Student: The target is the phage major tail protein: MSENQKILPVVNISKLYAAHLKTETLEKIDFDTPRYLEGVKQLGIKPKQNSDDYYHEGRKVLTEQTLEDITVTINITDLTDEDECYLMGHKLAKTGGFIRNGNDIAPTVAFLYEADKAQGVKQYGILYAGTCGLGDETIKDQEGKTNYQSKQIQASFRPLINGKWQYKVSSDSPNVTQEFLKNFFNQVTLAEELEEQTDNKVTQ

The starting nanobody, numbered sequentially along its chain, is: QLQLVESGGGLVQAGGSMRLSCAASGSIKMFTMGWHRQAPGKQRELVAAITATVTGYDDSVKGRFTISRDNTKNTVYLQMNSLKVEDTAVYYCARFSPLTGKPAYWGQGTQVTVSS

Tutor: All structures and binding effects here are predictions from modelled interfaces, not measurements.

Student: Would you expect mutating the binder's Asp58 to Pro to destabilise the complex?

Tutor: No, predicted stability stays about the same, so the parent is kept. In CDR2, Asp58 sits near the target's similarly charged Glu27. Proline removes that charge and only grazes target Leu26 and Glu27, while binder Thr51 gains contact with target Arg158. The repulsion apparently costs little.

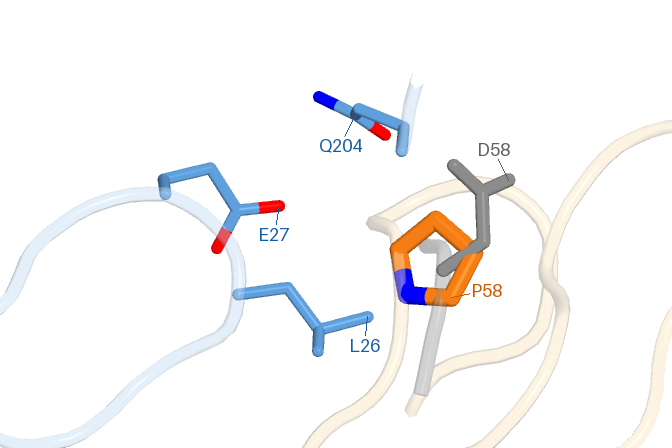
Asp58 to Pro, with the old side chain gray, the new one orange, and target residues including Leu26 and Glu27 blue. Only one of the repeated predictions is pictured each time, with dashes for its possible hydrogen bonds; the text goes by what most predictions agree on, which may be fewer bonds.

Student: If the Phe31 to Gln variant were built, would it beat the parent?

Tutor: Probably not; it is predicted to fall short. This CDR1 ring rests against target Thr66, and with glutamine no reliable binding pose emerges. A flexible polar chain may be a poor substitute for an aromatic surface.

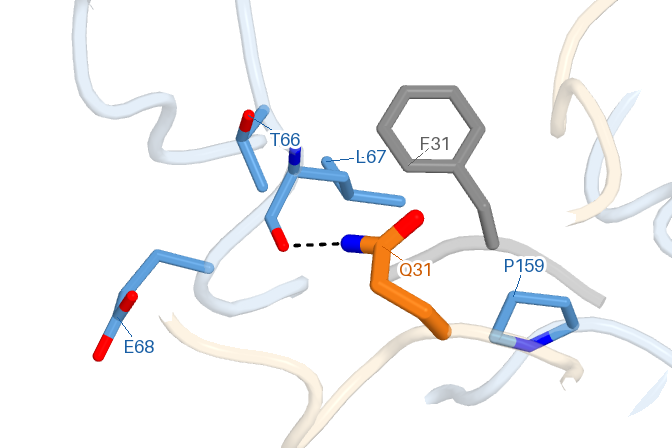
Phe31 to Gln, beside target Thr66, Leu67 and Glu68.

Student: True or false: Ala49 to Glu makes the nanobody a weaker binder.

Tutor: True, predicted binding weakens. Ala49 in CDR2 touches the target's hydrophobic Ile161. The variant cannot be placed with confidence, but a larger, charged group plausibly suits that spot badly.

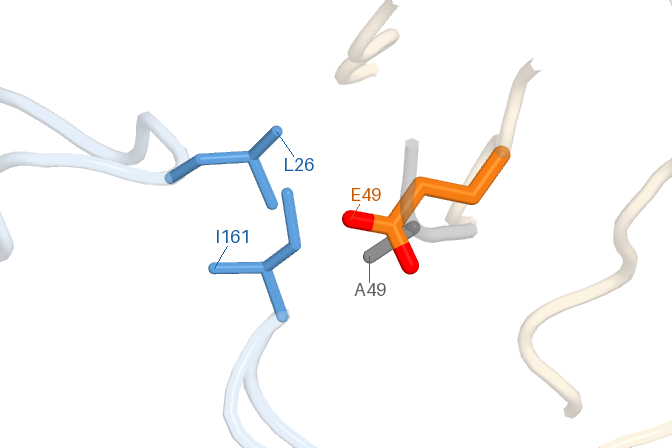
Ala49 to Glu, with target Leu26 and Ile161.

Student: Is Tyr57 to Phe likely to strengthen binding?

Tutor: No, it is predicted to be neutral and is not kept. Either ring at this CDR2 position just brushes target Leu26 and Glu27, so the hydroxyl seems to contribute little.

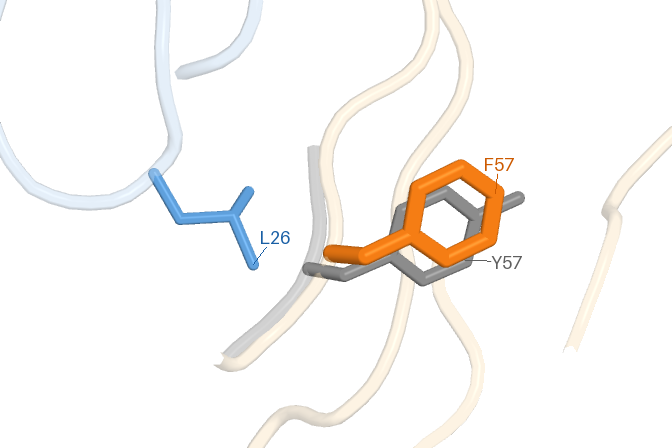
Tyr57 to Phe, near target Leu26.

Student: Is binding worse or better with Ala49 to Leu?

Tutor: Worse, by prediction. Alanine's contact with target Ile161 gives way to an uncertain pose. Since both hydrophobic leucine and charged glutamate lose, limited room is a likely explanation.

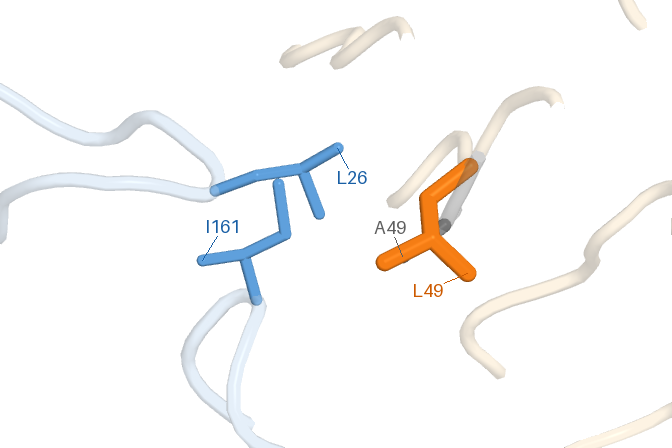
Ala49 to Leu, with target Leu26 and Ile161.

Student: Would you expect Phe96 to Trp to destabilise the complex?

Tutor: No, computed stability hardly moves, and the parent stays. In CDR3, phenylalanine skims target Asn162 and Gly163, while the larger tryptophan settles against Gly163. Binder Gln1 reaches target Tyr54 and binder Tyr105 hydrogen-bonds to target Glu64, but binder Thr100 leaves target Glu193. The added contacts bring no clear benefit.

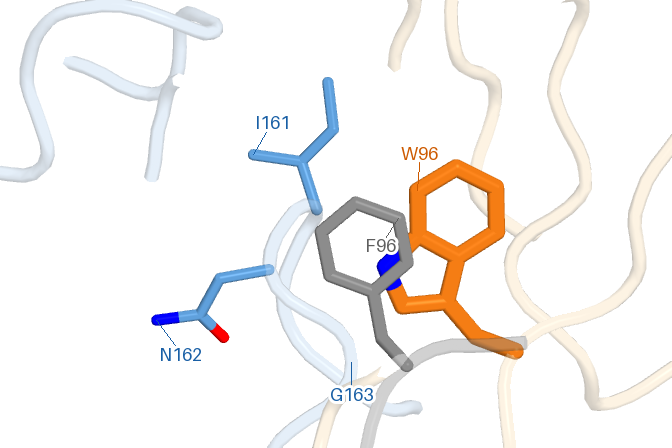
Phe96 to Trp, beside target Ile161, Asn162 and Gly163.

Student: Assuming Gly101 to Lys were built, would it outdo the parent?

Tutor: Probably not; weaker binding is expected. This CDR3 glycine lies at the edge of the target's Asn162, Gly163 and Lys164. Lysine gives no dependable pose; perhaps the binder loop needs glycine's small size or backbone freedom.

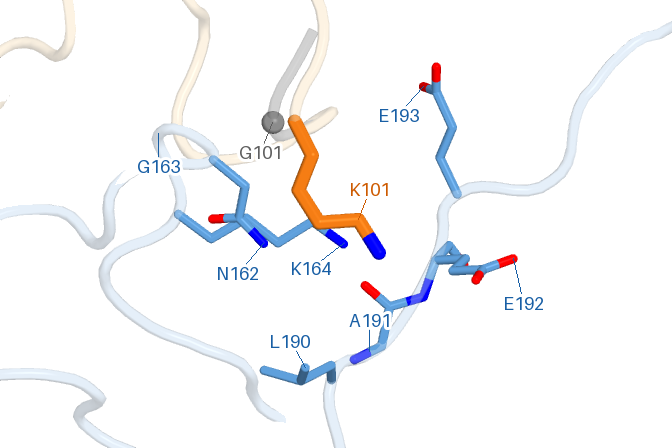
Gly101 to Lys, overlaid on the parent's pose near target Asn162, Gly163, Lys164 and Glu193.

Student: True or false: Met30 to Gly weakens binding.

Tutor: True, in the prediction. Met30 in CDR1 lies across target strand residues Leu67, Glu68, Asp69 and Ile70. Without its side chain the pose becomes uncertain, suggesting that it serves as an anchor.

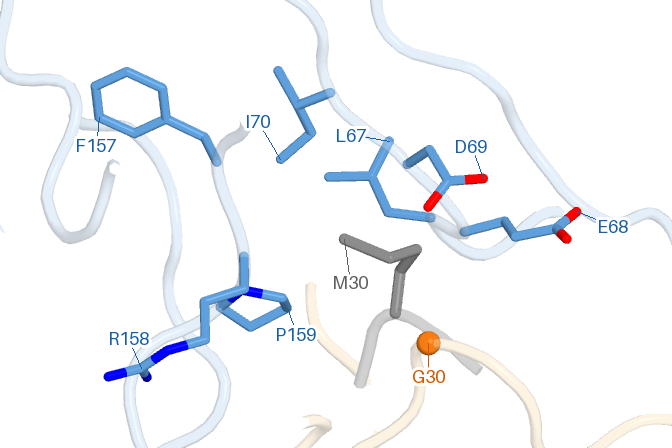
Met30 to Gly, against target Leu67 through Ile70.

Student: Is Thr51 to Glu likely to strengthen binding?

Tutor: No, it is predicted to weaken it. Thr51 in CDR2 leans on target Ile161. Glutamate yields no trustworthy pose, so blaming its length or charge beside that hydrophobic residue is only an inference.

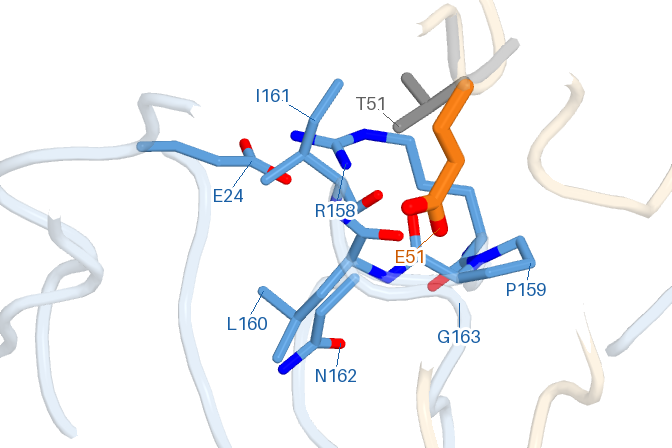
Thr51 to Glu, overlaid on the parent's pose beside target Arg158 through Gly163.

Student: Is binding worse or better with Thr51 to Trp?

Tutor: Worse, as modelled. Threonine fits against target Ile161, whereas the tryptophan variant finds no convincing placement. Tryptophan is uncharged, which points to bulk as a problem.

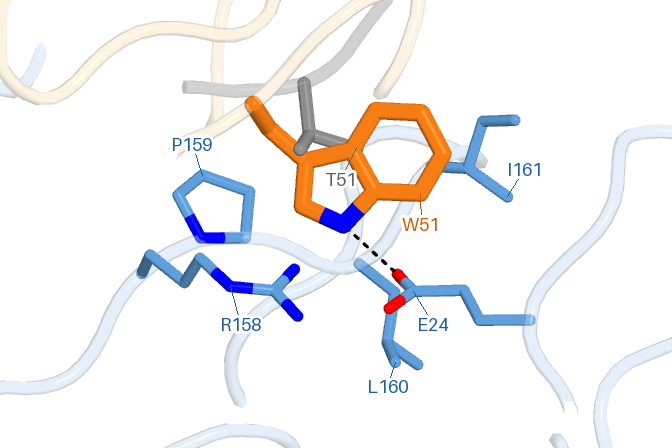
Thr51 to Trp, with target Glu24 and Arg158 through Ile161.

Student: Would you expect Gly101 to Glu to destabilise the complex?

Tutor: Yes, the complex is predicted to be less stable. Glycine's light touch on target Asn162 through Lys164 gives way to an unresolved pose. Both charges now lose here, so adding a long side chain may itself be the trouble.

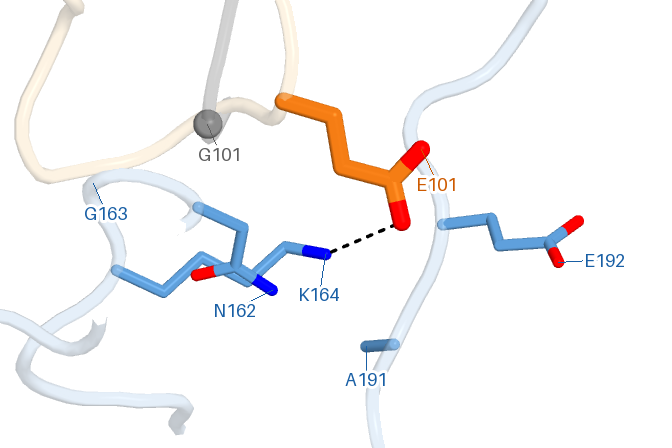
Gly101 to Glu, near target Asn162, Gly163, Lys164 and Glu192.

Student: If Ala52 to Asp were built, would it beat the parent?

Tutor: Most likely, yes, by a large predicted margin, and it becomes the new parent. Both residues at this CDR2 position contact target Arg158. Aspartate's negative charge may complement the arginine, although no salt bridge is evident. Binder Thr51 also gains a hydrogen bond to the target's Pro159 backbone and contact with its Leu160, while binder Tyr105 hydrogen-bonds to target Glu64.

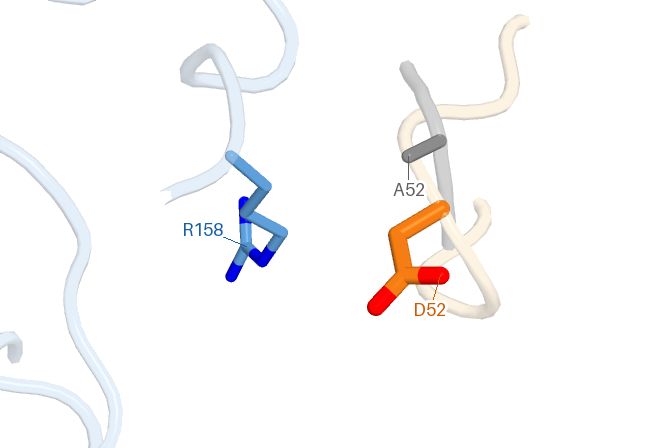
Ala52 to Asp, beside target Arg158.

Student: True or false: Thr51 to Ala makes this parent a weaker binder.

Tutor: False, predicted binding strengthens, and the mutation is carried forward. Threonine hydrogen-bonds to the target's Pro159 backbone and touches its Leu160 and Ile161; alanine simply nestles against Pro159 and Ile161. Binder Ser27 gains contact with target Thr66, while binder Tyr105 loses its bond to target Glu64. A compact fit seems to matter more than those hydrogen bonds.

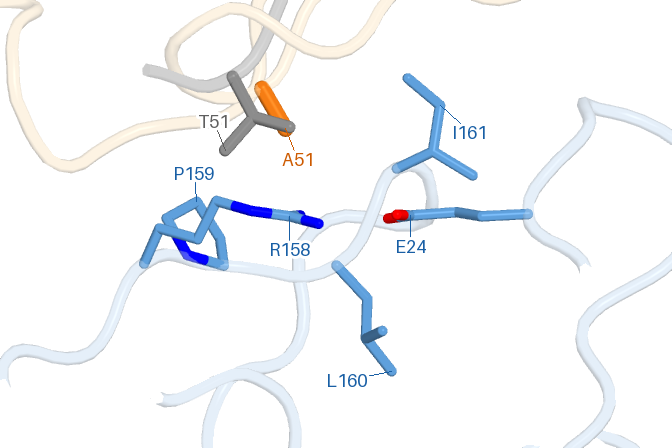
Thr51 to Ala, with target Arg158 through Ile161.

Student: On this parent, is Gly101 to Glu likely to strengthen binding?

Tutor: No, computed binding weakens again. Where glycine hardly reaches target Asn162 and Lys164, glutamate now hydrogen-bonds to the first and forms a salt bridge with the second. These contacts do not explain the loss; loop strain or the cost of stripping water from the charge might.

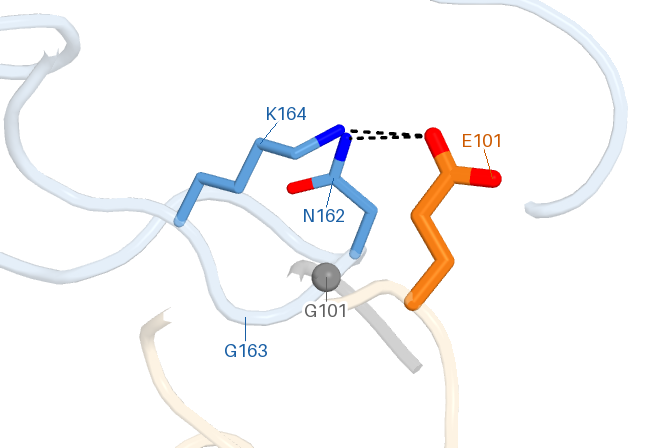
Gly101 to Glu, with target Asn162, Gly163 and Lys164.

Student: Is binding worse or better with Gly56 to Ala?

Tutor: Neither; the prediction is about unchanged, so glycine stays. In CDR2 it grazes target Leu26 and Ile161, while alanine presses on both and on target Thr25. Binder Phe31 and Val54 lose contact with target Leu67 and Glu24 respectively, and binder Asp59 is no longer near target Glu27. Gains and losses may cancel.

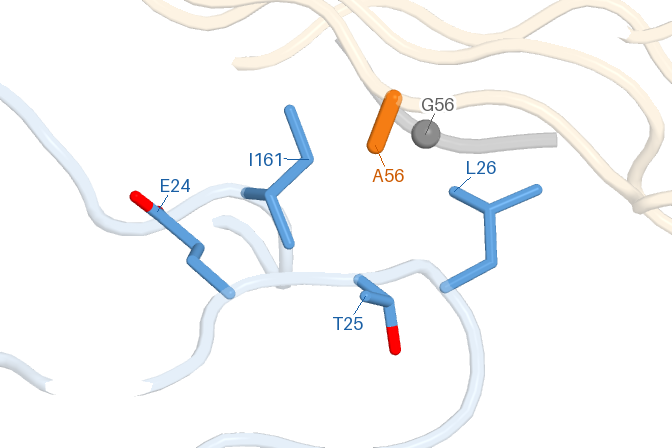
Gly56 to Ala, among target Glu24, Thr25, Leu26 and Ile161.

Student: Would you expect Gly56 to Ser to destabilise the complex?

Tutor: Yes, and the predicted loss is large. Serine turns glycine's light contacts into packing against target Thr25, Leu26 and Ile161, plus a hydrogen bond to the Leu26 backbone. Binder Phe31 loses target Leu67, but that also happens with alanine, so the contacts leave the drop unexplained. The hydroxyl may be costly to bury here.

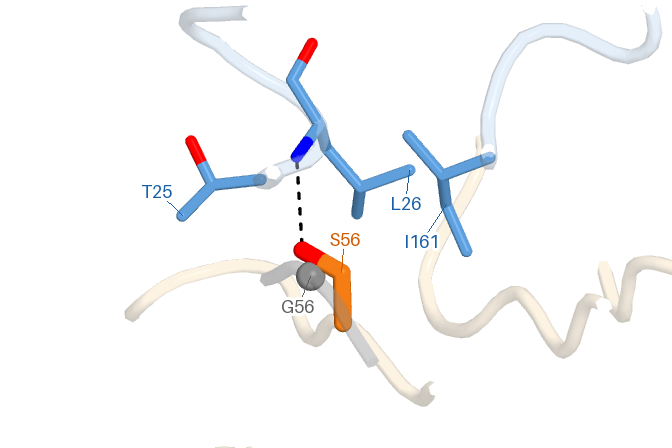
Gly56 to Ser, among target Thr25, Leu26 and Ile161.

Student: Assuming Phe31 to Tyr were built, would it beat the parent?

Tutor: Most likely, yes; predicted binding improves, making this the new parent. Phenylalanine contacts target Leu67, while tyrosine covers both Thr66 and Leu67 and hydrogen-bonds to the latter's backbone. The binder's Gln1 and Tyr105 gain hydrogen bonds to target Glu64, though its Ser27 leaves target Thr66. Given the glutamine round, polarity seems useful here provided the ring remains.

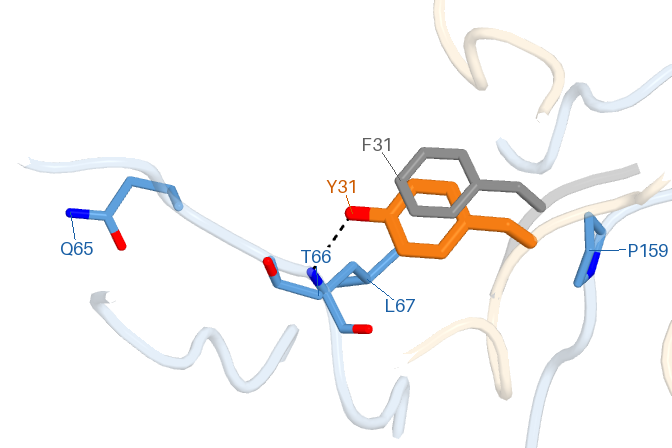
Phe31 to Tyr, beside target Gln65, Thr66, Leu67 and Pro159.

Student: True or false: Ala51 to Met weakens binding.

Tutor: True, modelled binding falls, so alanine stays. Alanine touches target Pro159 and Ile161, whereas methionine lies along Arg158, Pro159 and Leu160, giving up Ile161. Binder Lys62 gains a salt bridge to target Glu27 and binder Pro98 meets target Leu67, but binder Thr32 and Val54 lose packing against target Gly163 and Arg158 respectively. Bulk again appears to disturb the fit.

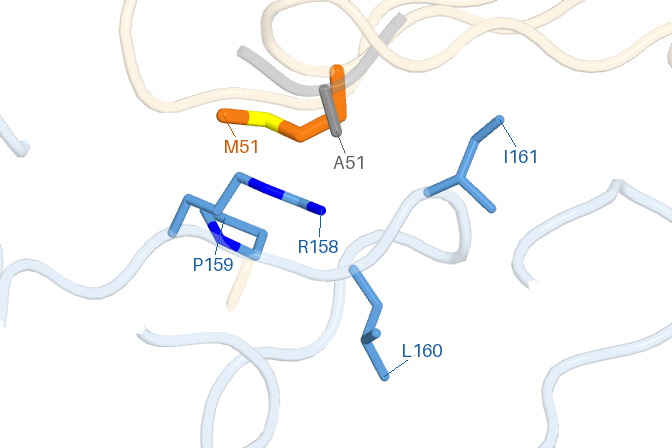
Ala51 to Met, with target Arg158 through Ile161.

Student: Which design is best overall?

Tutor: The one combining Phe31 to Tyr, Thr51 to Ala and Ala52 to Asp. Its interface is confidently modelled, and it is predicted to bind far better than the start: QLQLVESGGGLVQAGGSMRLSCAASGSIKMYTMGWHRQAPGKQRELVAAIADTVTGYDDSVKGRFTISRDNTKNTVYLQMNSLKVEDTAVYYCARFSPLTGKPAYWGQGTQVTVSS

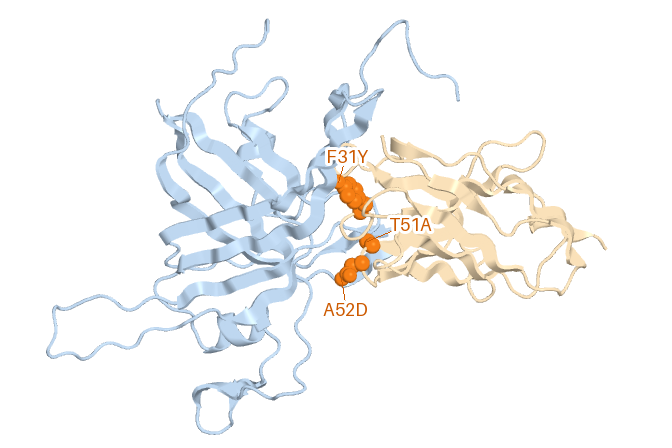
The final complex, with the target pale blue, the binder pale orange, and binder Tyr31, Ala51 and Asp52 as orange spheres.

Student: What does this target want from a binder?

Tutor: The predictions favor substantial CDR1 side chains against the target's Thr66 through Ile70: methionine at binder position 30 and an aromatic at 31, preferably tyrosine with its added hydrogen bond.

Against the target's Arg158 through Gly163 loop, they favor small side chains, with alanine at binder positions 49 and 51, and a negative charge at 52 beside the arginine. Binder Thr32 and Val54 also hold that loop, though neither is tested by mutation.

They disfavor stripping the side chain from binder position 30, glutamine at 31, bulk at 49 or 51, serine at 56, and long charged residues in place of Gly101. An extra hydrogen bond or salt bridge does not by itself ensure better predicted binding.